Designing an antibody Fv against Cas2

An aspartate in a loop just beyond the end of a helix is the most distinctive residue of this site, a negative charge with serine and asparagine on one side and hydrophobic side chains on the other. It belongs to the target, the CRISPR-associated protein Cas2 from Bacteroidota, of which the sequence shown may be a single domain. The structures and every gain or loss in binding described here are computed, and none has been checked by experiment.

Target sequence: MTIYTISYDLSNPGRDYDSLSNAIKSYGNWWHQSGSVWIIASINTNSASIRDYLKQFIDSNDKLFVAKLHGEWAGYGFTKEEYDWMKSKKW

Starting Fv: VH: EVKLEESGGGLVQPGGSMKLSCVASGFTFSKYYLNWVRQSPEKGLDWVAEIIRNPPNDVTHYAESVKGRFTISRDDSKNSVYLQMNNLRPEDTGIYYCTPFYRFEYYWGQGTLVTVSA VL: DVVMTQTPLSLPVSLGDQASISCRSSQSLSHGGSITLLHWFLQKPGQSPKLLIYKVSDRASGVPERFSGSGSGTDFTLKISRVEAEDLGVYFCSQTMTQEKTFGGGTKLEIK

Numbering runs sequentially along each chain and follows no antibody scheme. Antibody residues are marked heavy or light, and all others belong to the target. The aspartate is Asp59. In the starting model, the heavy chain covers its loop and the end of the preceding helix, from Lys55 to Ser60, while the light chain lies along that helix and a second one carrying Ala23 and Ser26. Each round is compared with the parent, the best design up to that point.

Round 1. Heavy F104W + light I35V underperforms the parent in silico by a wide margin. In the parent, heavy Phe104 in CDR-H3 rests against Phe57. Light Ile35 in CDR-L1 touches the same ring, along with Ala23 and Ser26, and makes a backbone hydrogen bond with Tyr53. Enlarging one side chain while trimming the other may spoil the fit around Phe57, but the variant has no reliable model, and the two effects cannot be separated.

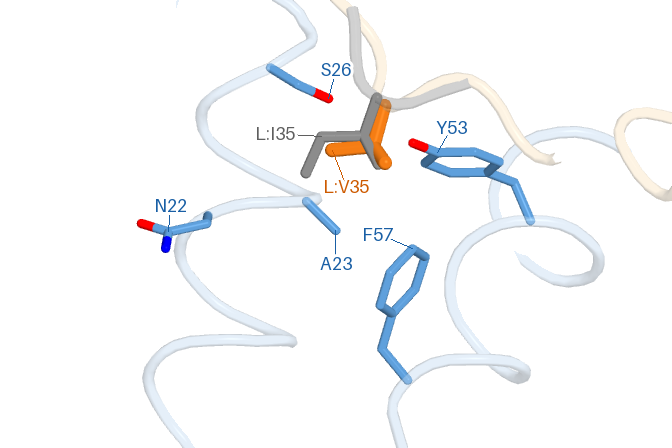
Light I35V beside Ala23, Ser26, Tyr53 and Phe57, with the old side chain in gray, the new one in orange and target residues in blue. These views use one predicted model apiece and draw its polar contacts as dashes; only those that persist from model to model count as bonds in the text.

Round 2. On its own, light I35L underperforms in silico. Leucine matches isoleucine in size and hydrophobicity but branches one carbon farther from the backbone. Its placement is uncertain, so I can only infer that the surface formed by Ala23, Ser26 and Phe57 suits the particular shape of isoleucine.

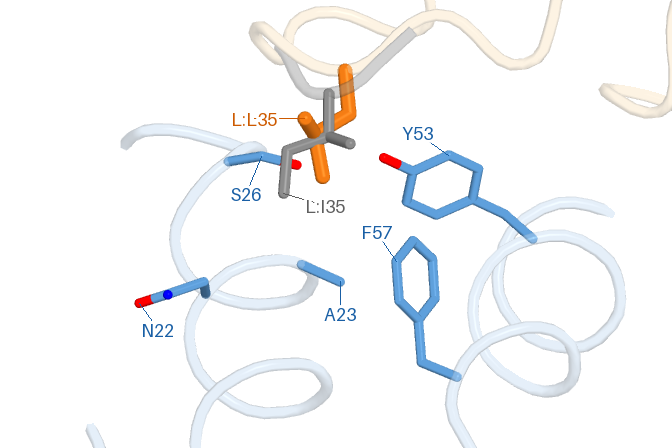
Light I35L with Ala23, Ser26, Tyr53 and Phe57.

Round 3. Light G32P falls far short of the parent in silico. This CDR-L1 glycine only grazes Ser26, Tyr27 and Ser42, and the variant cannot be placed with confidence, so contacts do not explain the loss. Glycine can adopt backbone angles closed to other residues, proline especially, and the loop may depend on that freedom.

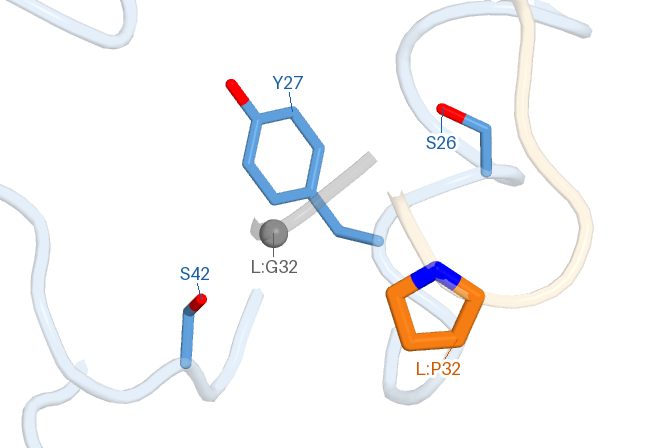
Light G32P, laid onto the parent's pose, near Ser26, Tyr27 and Ser42.

Round 4. With heavy K31R + light S34H, the design underperforms in silico. Heavy Lys31 in CDR-H1 lies against Asp59 and hydrogen-bonds to Ser60 through the backbone, while light Ser34 in CDR-L1 sits close against Ser26, also held by backbone hydrogen bonds. Arginine keeps the charge, whereas histidine brings a ring into what looks like a tight spot. Without a trustworthy pose, either could be responsible.

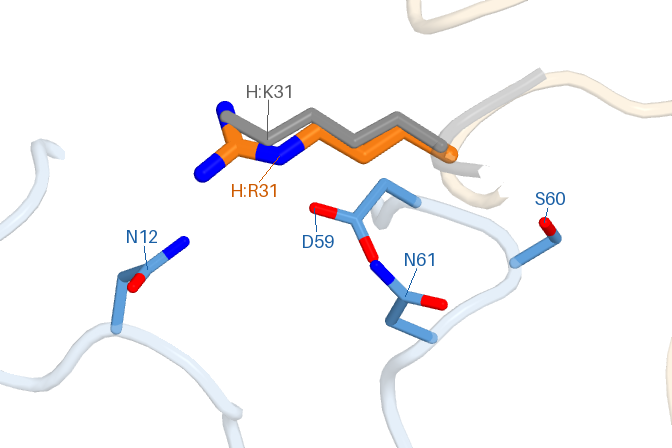
Heavy K31R with Asn12, Asp59, Ser60 and Asn61.

Round 5. Light Q99N underperforms heavily in silico. The CDR-L3 glutamine lies against Asp52 and hydrogen-bonds to Lys55. Asparagine offers the same amide on a side chain one methylene shorter, so it may simply fail to reach, though no dependable model is available to show this.

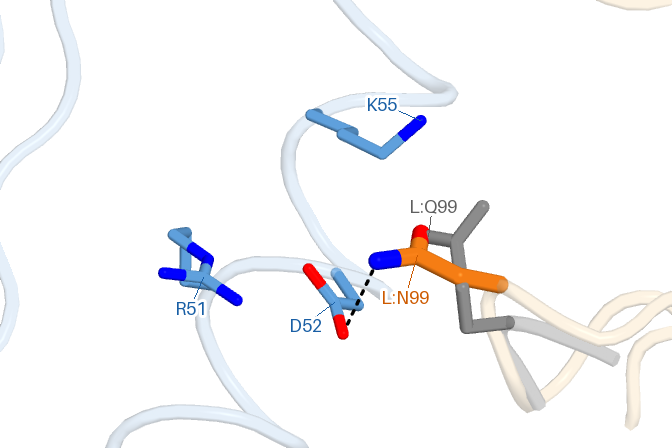
Light Q99N with Arg51, Asp52 and Lys55.

Round 6. Heavy F101Y + heavy F104L also underperforms by a large margin in silico. In the parent, these CDR-H3 rings cover Gln56 and Phe57, respectively. The first substitution adds a hydroxyl that would need a partner if buried, and the second gives up a flat aromatic face. Both are plausible costs, but the binding mode is unresolved and neither is tested alone.

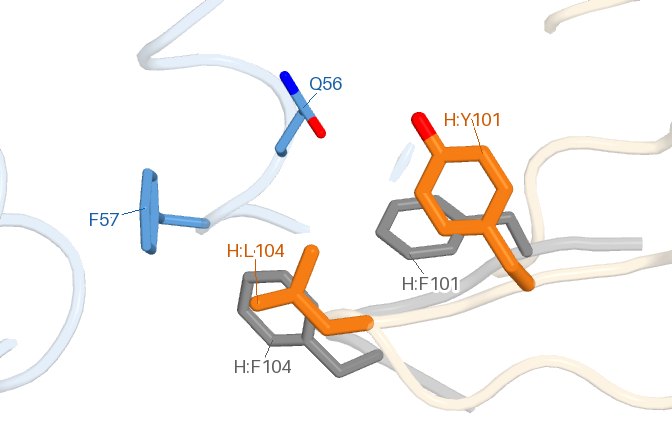
Heavy F101Y + heavy F104L with Gln56 and Phe57.

Round 7. Heavy Y33N + light Q99R comes out far below the parent in silico. Heavy Tyr33 in CDR-H1 spans Lys55, Asp59 and Ser60 and hydrogen-bonds to the Lys55 backbone, a reach that asparagine lacks. At light 99, arginine would put a positive charge where glutamine bonds to the positively charged Lys55. These remain inferences, since the variant has no convincing pose.

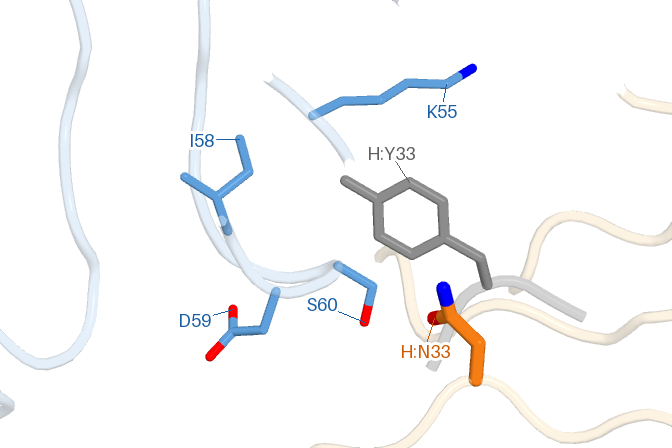
Heavy Y33N with Lys55, Ile58, Asp59 and Ser60.

Round 8. Heavy Y33R alone is enough to make the design underperform severely in silico. Arginine has length and might seem a good partner for Asp59, but it would also lie beside Lys55, and no well-defined complex emerges. Together with the previous round, this suggests that the position needs tyrosine's combination of a broad ring and a hydrogen-bonding tip.

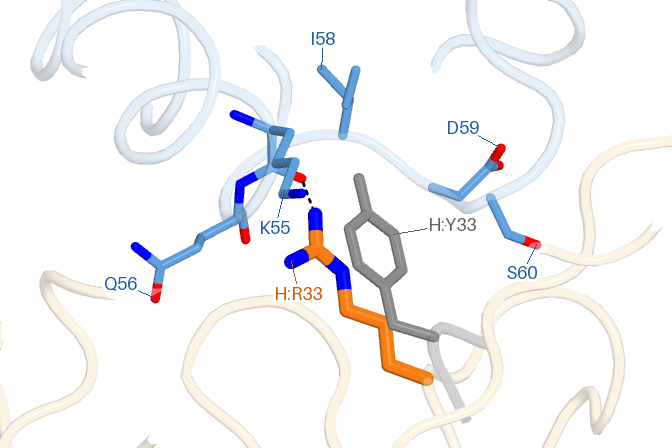
Heavy Y33R with Lys55, Gln56, Ile58, Asp59 and Ser60.

Round 9. Heavy Y102R outperforms the parent in silico by a wide margin. The CDR-H3 tyrosine lies against Asp59 and hydrogen-bonds to it. Arginine keeps the packing and forms a salt bridge, joining heavy Arg103, which already pairs with that carboxylate. Nearby, heavy Arg103 gains a salt bridge to Asp62 and heavy Phe104 picks up Gln56, while heavy Lys31 and heavy Ile52 lose some contact with Ser60. Matching the charge of this acidic patch is the likely source of the predicted gain. The substitution is carried forward in the new parent.

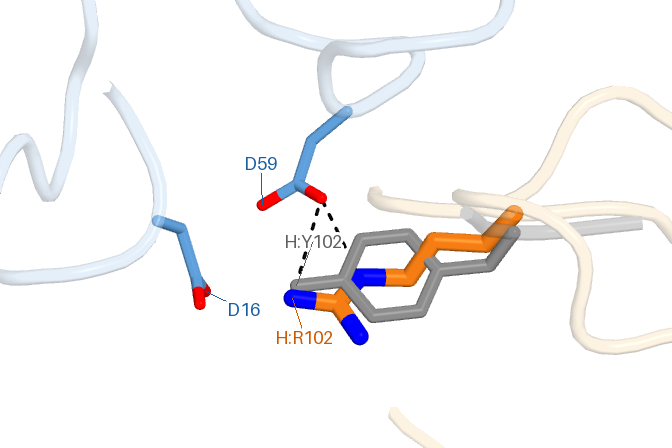
Heavy Y102R with Asp16 and Asp59.

Round 10. Heavy K31Y + heavy R53N outperforms that parent in silico. Tyrosine at heavy 31 keeps the contact with Asp59, extends to Asn12 and Asn61, and restores a backbone hydrogen bond with Ser60. In CDR-H2, heavy Arg53 only brushes Ser60, whereas asparagine hydrogen-bonds to its backbone. Heavy Ile52 also closes in on Ser60, and heavy Arg103 trades its salt bridges with Asp16 and Asp62 for a hydrogen bond to the Gly14 backbone. A closer fit around the Ser60 loop probably explains the result, though the credit cannot be divided. Both substitutions join heavy Y102R in the parent.

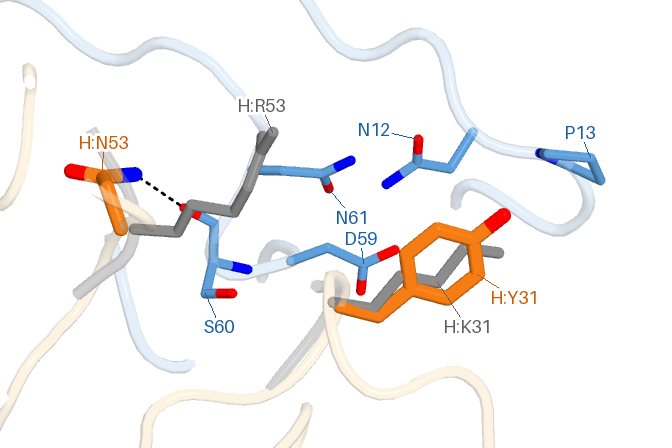
Heavy K31Y + heavy R53N with Asn12, Pro13, Asp59, Ser60 and Asn61.

Round 11. Heavy F104M + light G32L underperforms markedly in silico. Methionine still touches Gln56 but loses Phe57, removing a contact between aromatic rings. Leucine at light 32 makes only glancing contact with Tyr27, Thr45, Ser49 and Tyr53, seemingly a poor return for the flexibility of glycine. Heavy Ser30, Tyr31 and Ile52 also lose backbone hydrogen bonds with Ser60, although heavy Asn53 gains one, so the disturbance appears to spread beyond the substituted positions.

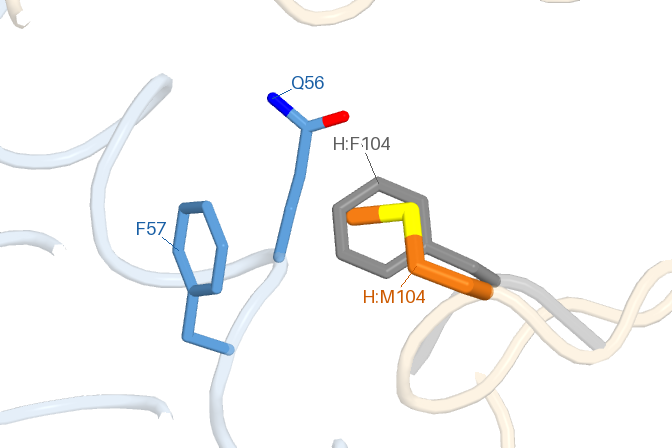
Heavy F104M with Gln56 and Phe57.

Round 12. The pair heavy E50N + light H31T underperforms in silico. Heavy Glu50 in CDR-H2 forms a salt bridge with Lys55, and light His31 in CDR-L1 leans on Asn44 and hydrogen-bonds to its backbone. Neither of the smaller, neutral replacements keeps a stable contact with the target. Heavy Tyr33 also loses its bonds to the Ile58 and Asp59 backbone, so the cost may be both direct and indirect.

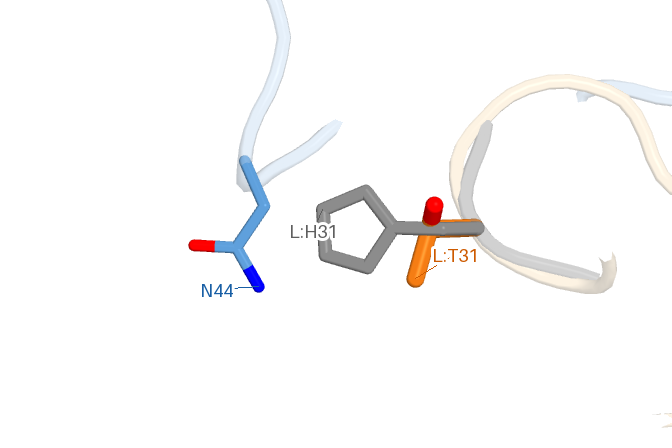
Light H31T with Asn44.

Round 13. For heavy E50I + heavy N53S, the result is a steep drop in silico. Isoleucine cannot pair with Lys55 and makes no lasting contact. Serine at heavy 53 stays against Ser60 and Asn61, with a backbone hydrogen bond to Ser60, but heavy Ser30 and Tyr31 each give up one of theirs. The missing salt bridge is common to this round and the last, which points to a need for the acid at heavy 50 without isolating it.

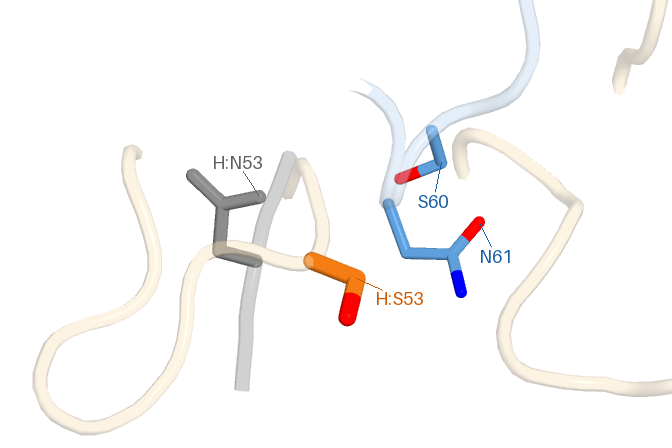
Heavy N53S with Ser60 and Asn61.

Round 14. Heavy I52Y + heavy F104S substantially underperforms the parent in silico. Heavy Ile52 in CDR-H2 touches both Lys55 and Ser60. Tyrosine gains a hydrogen bond to Lys55 but lets go of Ser60, and serine at heavy 104 no longer holds Gln56 or Phe57. New hydrogen bonds, including one from heavy Tyr31 to Asn12, apparently do not make up for the lost packing.

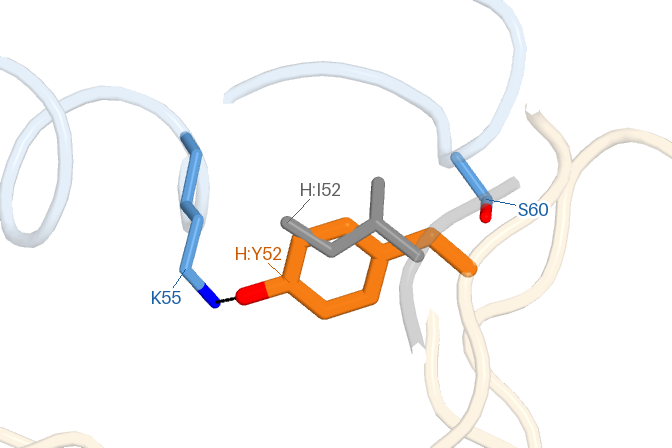
Heavy I52Y with Lys55 and Ser60.

Round 15. In silico, heavy S30D + light S34G underperforms. Heavy Ser30 in CDR-H1 has a backbone hydrogen bond with Ser60, whereas aspartate merely skims Ser60 and Asn61 and brings negative charge toward an already acidic loop. Glycine at light 34 loses the hydrogen bonds with Ser26, even those between backbones. Each serine may help hold its loop in position, which would explain why changing a side chain costs main-chain contacts.

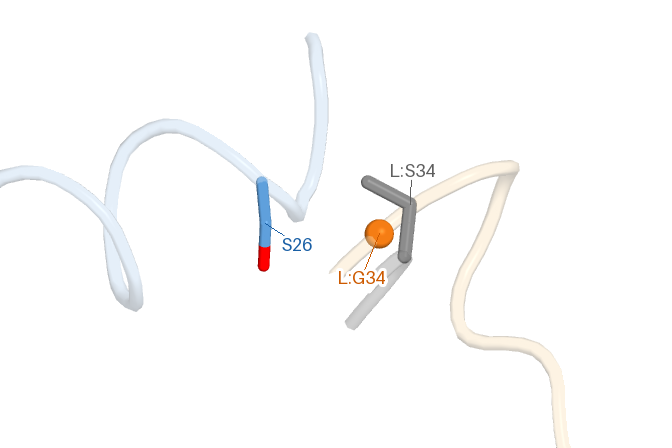
Light S34G with Ser26.

Round 16. Heavy Y31N + heavy I52F likewise underperforms in silico. Asparagine keeps Asp59 and the backbone pairing with Ser60, and it hydrogen-bonds to Asn61, but it no longer reaches Asn12. Phenylalanine at heavy 52 retains Lys55 and loses Ser60, just as tyrosine does. That repeated pattern suggests a ring fits less well than isoleucine between these two target residues.

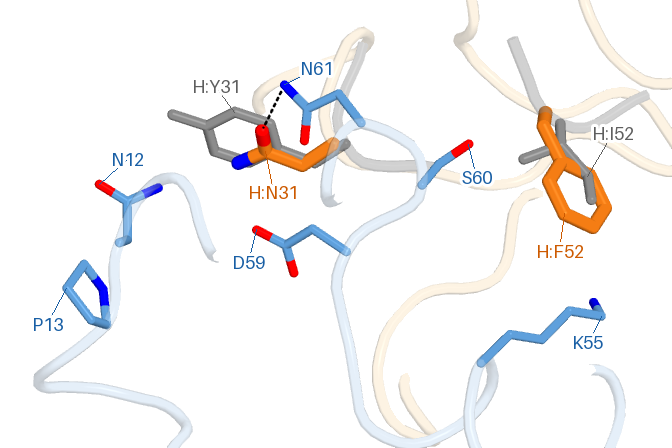
Heavy Y31N + heavy I52F with Asn12, Pro13, Lys55, Asp59, Ser60 and Asn61.

Round 17. Heavy Y31E + light Q99L underperforms the parent in silico. Glutamate finds a salt bridge with Arg15, but it sits close to the like charge of Asp59 and gives up the packing against Asn12 and Asn61. Heavy Arg102 now lies near Arg15, another pairing of like charges. Leucine at light 99 cannot hydrogen-bond to Lys55 and scarcely meets Asp52. The new salt bridge seems too little to offset these costs.

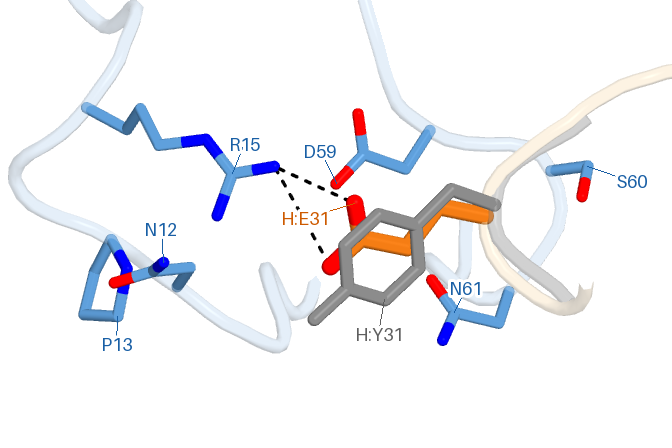
Heavy Y31E with Asn12, Pro13, Arg15, Asp59, Ser60 and Asn61.

The best design overall is the one from round 10, carrying heavy K31Y + heavy R53N + heavy Y102R with the light chain unchanged. It far outperforms the starting Fv in silico, and its interface is predicted with confidence.

Final Fv: VH: EVKLEESGGGLVQPGGSMKLSCVASGFTFSYYYLNWVRQSPEKGLDWVAEIINNPPNDVTHYAESVKGRFTISRDDSKNSVYLQMNNLRPEDTGIYYCTPFRRFEYYWGQGTLVTVSA VL: DVVMTQTPLSLPVSLGDQASISCRSSQSLSHGGSITLLHWFLQKPGQSPKLLIYKVSDRASGVPERFSGSGSGTDFTLKISRVEAEDLGVYFCSQTMTQEKTFGGGTKLEIK

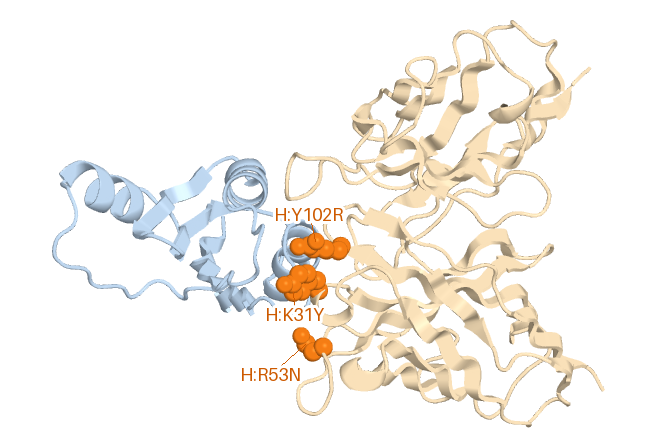
The whole final complex, with the target in pale blue, the Fv in pale orange and the side chains that differ from the start as orange spheres.

What the predictions favor on this target is, first, positive charge directed at Asp59 from heavy 102 and 103. Arginine at heavy 102 is the only improvement traced to a single substitution, and its placement matters, since arginine at heavy 33 is strongly disfavored. Lys55 calls for the opposite chemistry: an acid at heavy 50, a full-length neutral amide at light 99 and the ring of heavy Tyr33 alongside. Around Ser60, the models prefer close backbone hydrogen bonding, supported in the heavy chain by serine at 30, tyrosine at 31, isoleucine at 52 and asparagine at 53.

Along the helices, the predictions favor phenylalanines at heavy 101 and 104 over Gln56 and Phe57, and a CDR-L1 that keeps light His31, Gly32, Ser34 and Ile35. They argue against acids at heavy 30 or 31, rings at heavy 52, loss of the partners of Lys55, and even conservative changes at light 35 and 99. The evidence is firmest for heavy 33 and 102 and light 32, 35 and 99, which are each tested alone, while the other preferences rest on paired substitutions and modelled contacts.